Variants of an antibody Fv modelled against a bacterial acylphosphatase

The starting design is an antibody Fv that sits across loops and neighbouring helices and strands of an acylphosphatase from Pseudomonadota. All structures here are computed, and each change in binding is a prediction rather than a measurement. Residues are numbered sequentially along each chain, not by an antibody scheme.

Target: MAAGAPCGYFHEMLLHLRIYGRVQGVGFRHYLTRAARQLGLYGWVRNRSDGSVEAVACGSEEAVQQLLAWSQRGPSAAFVERVESQPWEGETPKADFVQRSTI

Starting design: VH: EVQLVQSGAEVKKPGASVKVSCKASGYTFTSYAMHWVRQAPGQGLEWIGGIDPKYGYTKYRQKFQGRVTMTADTSTSTVYMELSSLRSEDTAVYYCARLPESDDPDYWITALAVWGQGTLVTVSS VL: DVQVTQSPSSLSASVGDRVTITCRSSQSLEDIDGYISFSWYLHKPGKAPQLLIYEISNRFSGVPDRFSGSGSGTDFTLTISSLQPEDFATYYCMQESYSEYTFGQGTKVEIK

Predicted structure:
């Protein structure tokens, strides 16, 4: 495998994030994707029509917690009100961290 | 025309506080965050933090956390930056600044395009 | 935290000279979907900074074409192809570092 463990392997964390605030139009998805890839995480990020940013991240507990911590501040142009997180019960990400279409 | 007009120069003693204003015009005030950047004499530019004026969300550079407070008054389209427990190294010109306009939530430019004229704050015994 | 080191710290030049200023980031910038957060500013005493270049190589509105930017990875360059009298100033690069904007320490361009 390339950098990072494949999602779905033993003892990996699979987390759903919803990020609220002035978080669209500030590069949030691009920088979150960069941070996630540097941490070796799999998953995805997208804008939601309510103005929030949504992400799913899979990897080691340490790497996922670092992404969650980064998301509390976001990129320099962002102003995060809050980040909601919970276990992800949907489709497990495969082998990349990607941006998805706004819904 | 977009304009950012700041309050006048201030002279303060160590330990005091200063509150600098930045009045915006020519755009929808609540649609854009306001950032603050300073330059101490003989030093480079330093980002302090910013505020979302619609909801009052703030973000501060960690070294200023606990000493800086930013607020916004939407009725006057004015952002304030207050710096407390002043030291001589806080002597600087303080600028408010804004990102360029964005008409696409999926595309963004994180560069400081619109600047106020600057406010000199001098901290001396 | 990302550090941005700018060089030279100062230089002397004549009108008409080609001037090159560099910034080096302590972290490599990764190009995701064609976006790279790196910009250049001009600053004169008593005036506000002026945005020159955004996203490495794009001239901001009204900036003369003698200003150009380039770079990748950790190394970024501002070039002034033919220095004009109004170009004697201090120049700053700025990088967005995950949580903050980070400026280089500046390059003062002085008349020889």
């Amino acid at each position: 495998m390339a950098a990072g463990a494949p999602c779905g392997y033993f003892h990996e964390m699979l987390l759903h994030l919803r990020i609220y605030g002035r978080v669209q139009g500030v590069g949030f998805r691009h920088y979150l994707t960069r941070a996630a890839r540097q941490l070796g995480l799999y998953g995805w990020v997208r804008n939601r029509s309510d103005g929030s940013v949504e992400a799913v991240a899979c990897g080691s507990e340490e790497a996922v917690q670092q992404l969650l911590a980064w998301s509390q501040r976001g990129p320099s142009a962002a102003f995060v009100e809050r980040v909601e997180s919970q276990p992800w019960e949907g489709e497990t990400p495969k082998a990349d961290f990607v941006q998805r279409s706004t819904i | 025309e977009v304009q950012l007009v700041q309050s006048g120069a201030e002279v303060k003693k160590p330990g005091a506080s200063v509150k600098v204003s930045c009045k915006a015009s020519g755009y929808t005030f609540t649609s854009y965050a306001m950032h603050w950047v300073r330059q101490a004499p003989g030093q480079g530019l330093e980002w302090i933090g910013g505020i979302d004026p619609k909801y009052g969300y703030t973000k501060y550079r960690q070294k200023f956390q606990g000493r800086v407070t930013m607020t916004a008054d939407t009725s006057t389209s004015t952002v304030y930056m207050e710096l407390s427990s002043l030291r001589s190294e806080d002597t600087a010109v303080y600028y408010c600044a804004r990102l360029p306009e964005s008409d696409d939530p999926d595309y963004w430019i994180t560069a400081l395009a619109v600047w106020g004229q600057g406010t000199l704050v001098t901290v001396s015994s | 935290d990302v550090q941005v080191t700018q060089s030279p710290s100062s230089l002397s030049a004549s009108v008409g000279d080609r001037v090159t200023i560099t910034c080096r980031s302590s972290q490599s910038l990764e190009d995701i979907d064609g976006y790279i957060s790196f910009s250049w500013y001009l600053h004169k005493p008593g005036k506000a900074p002026q945005l020159l270049i955004y996203e490495i190589s794009n001239r901001f509105s009204g900036v003369p074409d003698r200003f150009s930017g380039s770079g990748s990875g950790t190394d970024f360059t501002l070039t002034i192809s033919s220095l004009q009298p109004e170009d004697f100033a201090t120049y700053y690069c700025m990088q967005e570092s995950y949580s903050e904007y980070t400026f280089g320490q500046g390059t003062k361009v002085e008349i020889k």

The heavy chain's CDR-H1 and CDR-H2 meet target strand residues R22, F79 and E81, while CDR-H3 lies along the target's G25–G27 loop. The light chain's CDR-L1 faces the target helix bearing Y31 and R34, and CDR-L3 meets the target loop around S76.

The first mutant, heavy-chain T110W, replaces a CDR-H3 threonine resting against target V26 and A77. Binding is predicted to stay about the same. The pose shifts, the tryptophan meets target S76, and light-chain D31 gains a salt bridge to target R73 as heavy-chain K59 loses its hold there. These gains and losses may cancel.

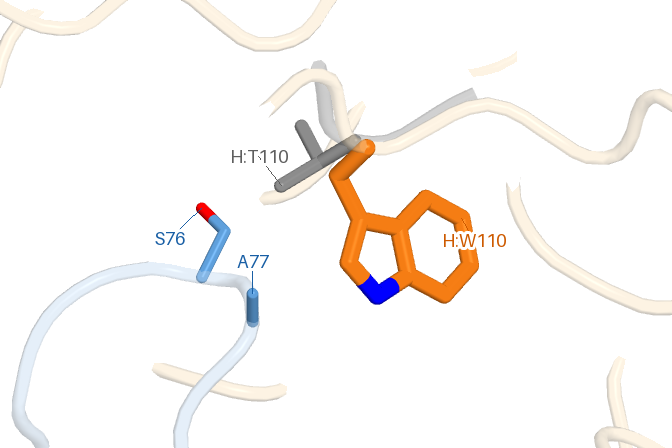
Heavy-chain T110W near target S76 and A77, with the old binder laid onto the new pose, the old side chain gray, the new one orange and target residues blue. The close-ups each come from a single predicted structure, whose polar contacts are dashed; a bond that most other predictions lack is treated as absent in the text.

Light-chain S99G removes a CDR-L3 side chain at a position that touches target R73 and makes a backbone hydrogen bond to target S76. The edit is predicted to weaken binding. No reliable pose emerges, so added loop flexibility from glycine is only a possible explanation.

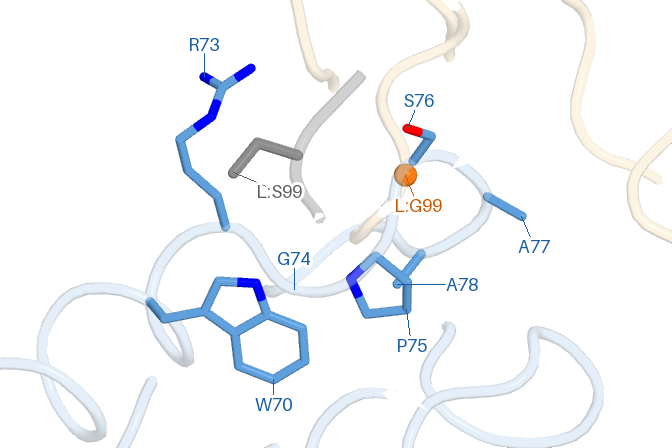
Light-chain S99G, laid onto the earlier design's pose, near target W70 and R73–A78.

In CDR-L1, light-chain Y35W enlarges a ring that lies against target Y31. Predicted binding is essentially unchanged. The tryptophan also reaches target H30, but heavy-chain D106 loses some contact with target R29, perhaps offsetting the gain.

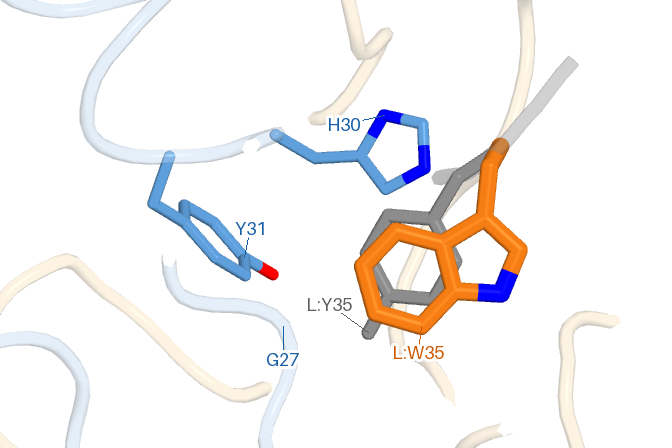
Light-chain Y35W beside target G27, H30 and Y31.

Heavy-chain D52L replaces a CDR-H2 aspartate that touches target F79 and forms a salt bridge with target R22. This is predicted to destabilize the complex. The mutant cannot be placed with confidence, though leucine's inability to pair with arginine is a plausible cause.

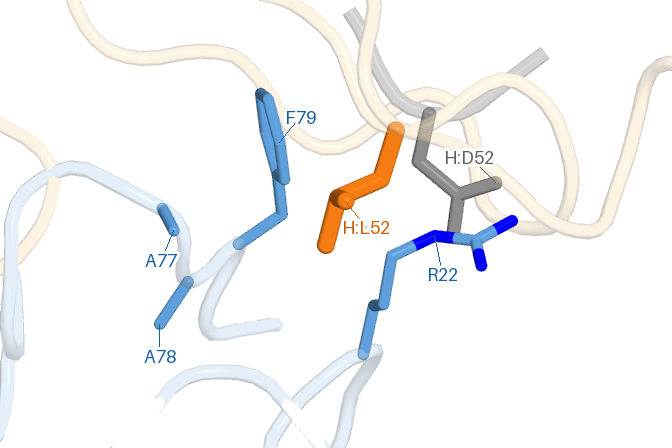
Heavy-chain D52L, laid onto the earlier design's pose, near target R22 and F79.

Light-chain E96D shortens a CDR-L3 glutamate that contacts target Y31, P75 and S76 and hydrogen-bonds to the S76 backbone. It is predicted to strengthen binding greatly and becomes the running best. Light-chain D96 and Y98 now bond to target S76 through their own backbones, and light-chain S97 and Y98 engage target R34, although heavy-chain D106 loses hydrogen bonds to target R29 and N47. Keeping the charge with one less methylene may let CDR-L3 settle more snugly.

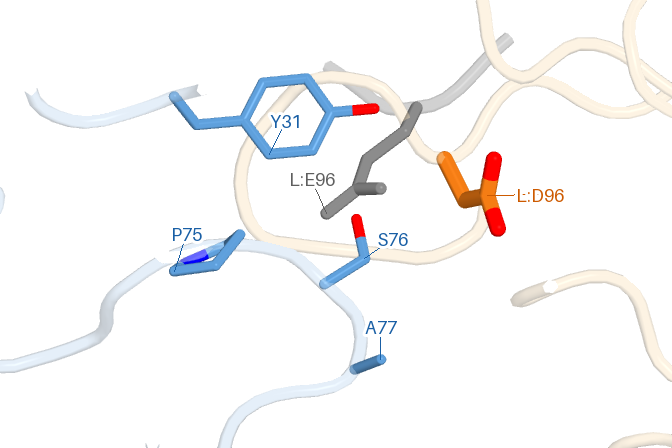
Light-chain E96D with target Y31, P75, S76 and A77.

With that edit carried forward, heavy-chain D52T exchanges the aspartate at target R22 and F79 for a small polar residue. It is predicted to diminish binding sharply. Threonine still touches both but forms no salt bridge, suggesting that polarity cannot substitute for charge.

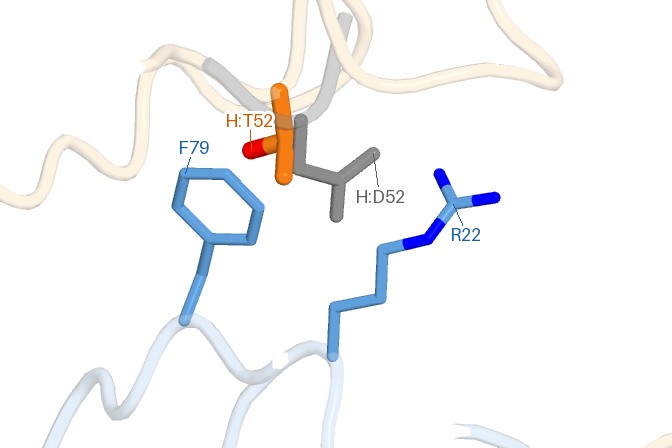
Heavy-chain T52 replacing D52 beside target R22 and F79.

Heavy-chain T58F puts a ring at a CDR-H2 position that only grazes target F79. The predicted stability of the complex hardly changes. Phenylalanine is just as peripheral, so its extra surface probably goes unused.

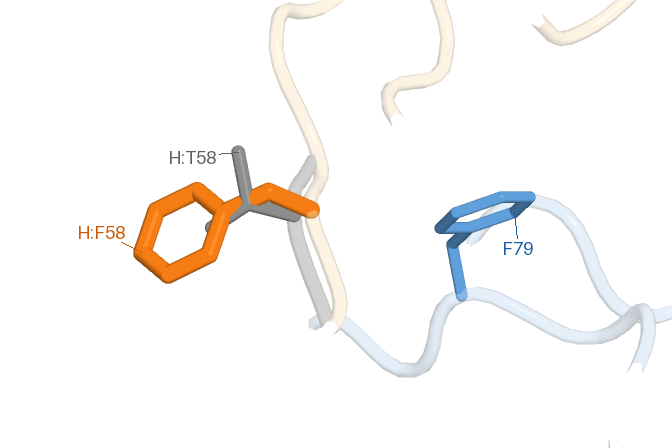
Heavy-chain T58F near target F79.

Heavy-chain D52Y puts an aromatic residue in place of the aspartate paired with target R22. This mutant is predicted to weaken binding. Tyrosine contacts target R22 and F79, but the salt bridge disappears, as does the backbone hydrogen bond from heavy-chain S31 to that arginine. Loss of the negative charge fits all three replacements here.

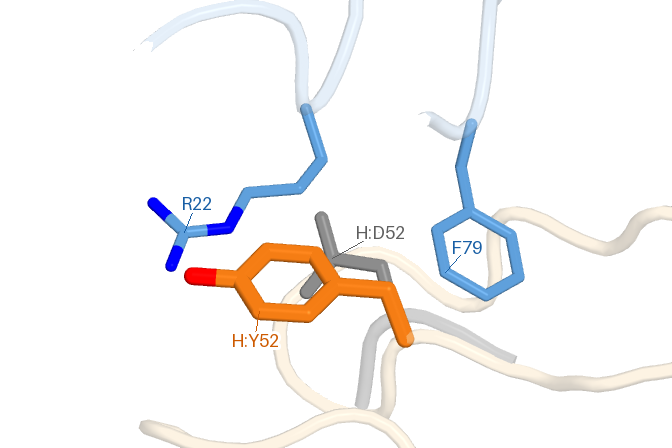
Heavy-chain D52Y with target R22 and F79.

Light-chain S97F enlarges a CDR-L3 serine that touches target Y31 and bonds through its backbone to target R34. The change is predicted to destabilize the complex. Phenylalanine leans on both residues, but the hydrogen bond is gone and light-chain Y98 no longer rests on target R34. The ring may crowd the loop out of position.

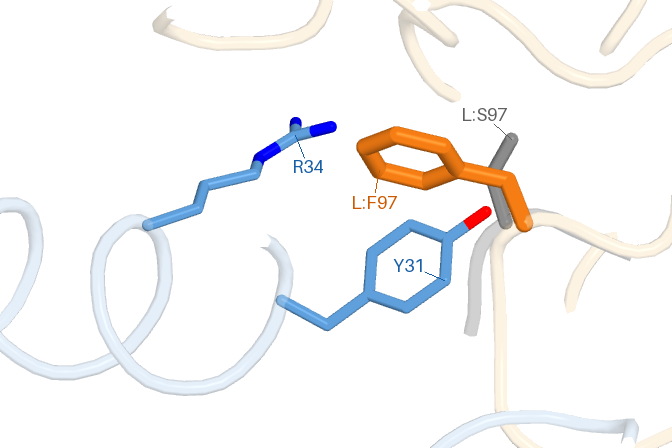
Light-chain S97F beside target Y31 and R34.

Light-chain Y101D swaps a CDR-L3 ring lying against target S76 for a short acid. It is predicted to diminish binding substantially. Aspartate hydrogen-bonds to that serine, but heavy-chain K59 and light-chain Y98 each lose a bond to it. The new polar contact apparently cannot replace the ring's support of the surrounding interface.

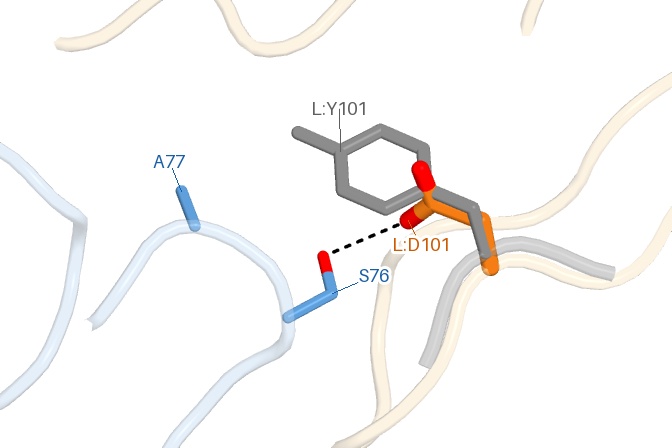
Light-chain Y101D with target S76 and A77.

Light-chain S97W substitutes tryptophan for the serine at target Y31 and R34. Relative to the running best, it is predicted to weaken binding. The indole touches target H30, Y31 and R34, yet the backbone bond to R34 is lost, as with phenylalanine. Loop geometry seems to matter more here than added surface.

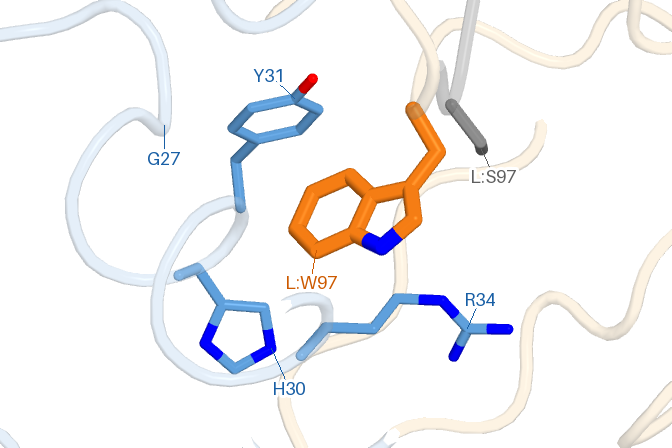
Light-chain S97W among target G27, H30, Y31 and R34.

Light-chain Y98N alters a CDR-L3 tyrosine that rests on target R34 while its backbone bonds to target S76. The edit is predicted to destabilize the complex. Asparagine keeps the backbone-to-backbone bond but leaves target R34, which also loses its bond from light-chain S97. The ring probably helps hold this loop against the helix.

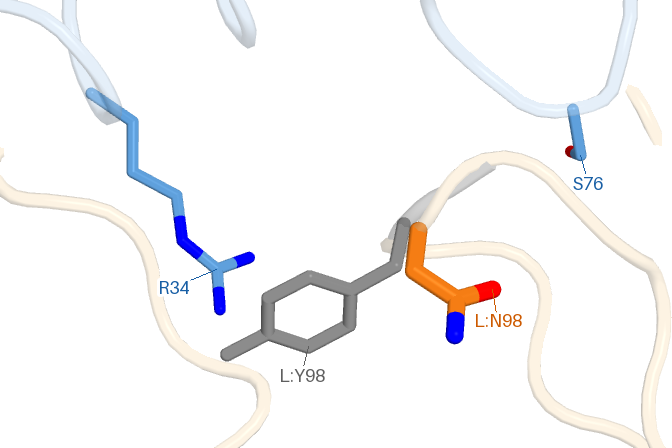
Light-chain Y98N with target R34 and S76.

Light-chain Y101L replaces the ring against target S76 with a branched hydrocarbon, and is predicted to diminish binding. Leucine keeps that contact, but, as with aspartate, heavy-chain K59 loses its bond to the target S76 backbone and heavy-chain W108 leaves target G25. Tyrosine may therefore help position the heavy chain too.

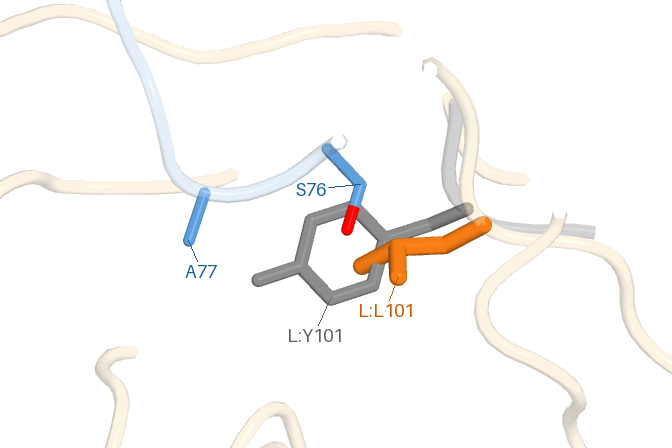
Light-chain Y101L beside target S76 and A77.

Heavy-chain Y57I replaces a CDR-H2 tyrosine that touches target G21 and hydrogen-bonds to target E81. This is predicted to boost binding, and the edit joins light-chain E96D in the running best. Isoleucine gives up the hydrogen bond but contacts target F79 as well as E81. Covering the hydrophobic phenyl ring may be worth more than a polar bond that competes with water.

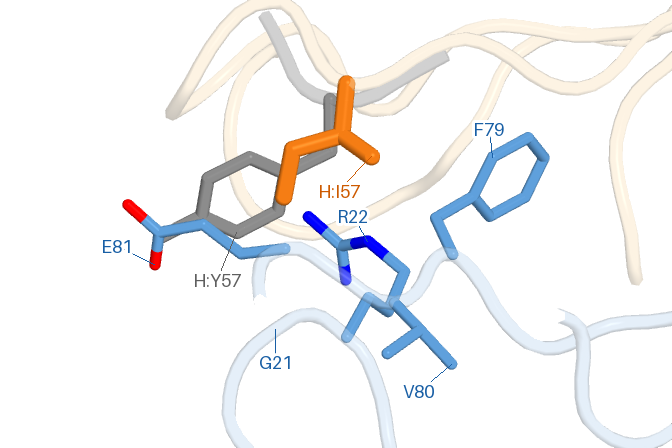
Heavy-chain Y57I with target G21, R22, F79, V80 and E81.

Heavy-chain W108P changes a CDR-H3 tryptophan spanning target G25, V26, G27 and H30. It is predicted to stabilize the complex and is also carried forward. Proline covers only target G25 and V26, while heavy-chain Y107 and the D106 backbone take up target H30. Proline's restricted backbone may hold the loop in a shape that suits these neighbours.

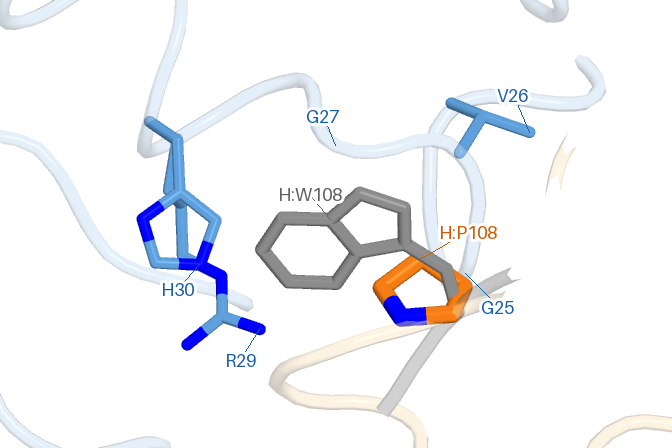
Heavy-chain W108P along target G25–G27, R29 and H30.

Heavy-chain G50A adds a methyl group at a CDR-H2 position that scarcely reaches target F79. Predicted binding stays level with the running best, and the edit is not kept. Alanine meets the ring, but heavy-chain H35 loses contact with it, possibly an even trade.

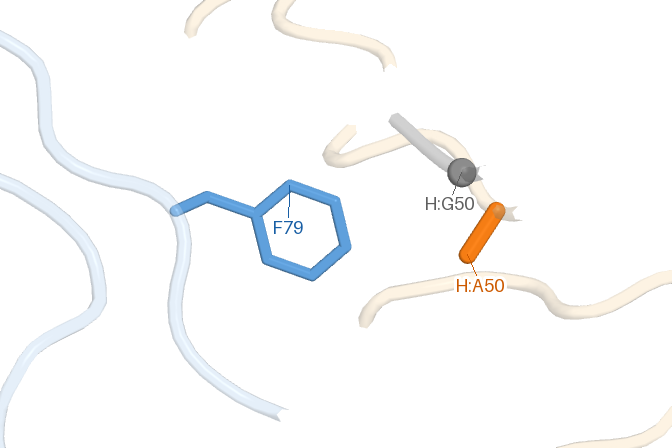
Heavy-chain G50A beside target F79.

The best design overall combines heavy-chain Y57I/W108P with light-chain E96D. Together these edits are predicted to strengthen binding greatly over the start, and the interface is modelled with confidence.

Final design: VH: EVQLVQSGAEVKKPGASVKVSCKASGYTFTSYAMHWVRQAPGQGLEWIGGIDPKYGITKYRQKFQGRVTMTADTSTSTVYMELSSLRSEDTAVYYCARLPESDDPDYPITALAVWGQGTLVTVSS VL: DVQVTQSPSSLSASVGDRVTITCRSSQSLEDIDGYISFSWYLHKPGKAPQLLIYEISNRFSGVPDRFSGSGSGTDFTLTISSLQPEDFATYYCMQDSYSEYTFGQGTKVEIK

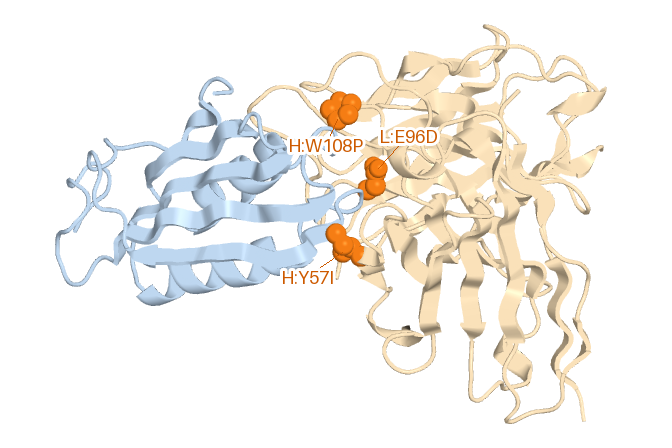
The whole final complex, with the target pale blue, the binder pale orange and the side chains that differ from the start as orange spheres.

On the target's strands, the predictions favor an aspartate at heavy-chain 52 to pair with target R22, and an aliphatic isoleucine at heavy-chain 57 against target F79. At the target's G25–V26 loop, they prefer proline to tryptophan at heavy-chain 108. Around target R34 and S76, they favor a CDR-L3 that binds largely through its backbone, with a short acid at light-chain 96, serines at 97 and 99, and tyrosines at 98 and 101. They argue against removing the charge at heavy-chain 52, placing a large ring at light-chain 97 or glycine at light-chain 99, and shrinking either of those tyrosines. Extra bulk at heavy-chain 50, 58 or 110, or at light-chain 35, brings no clear predicted gain.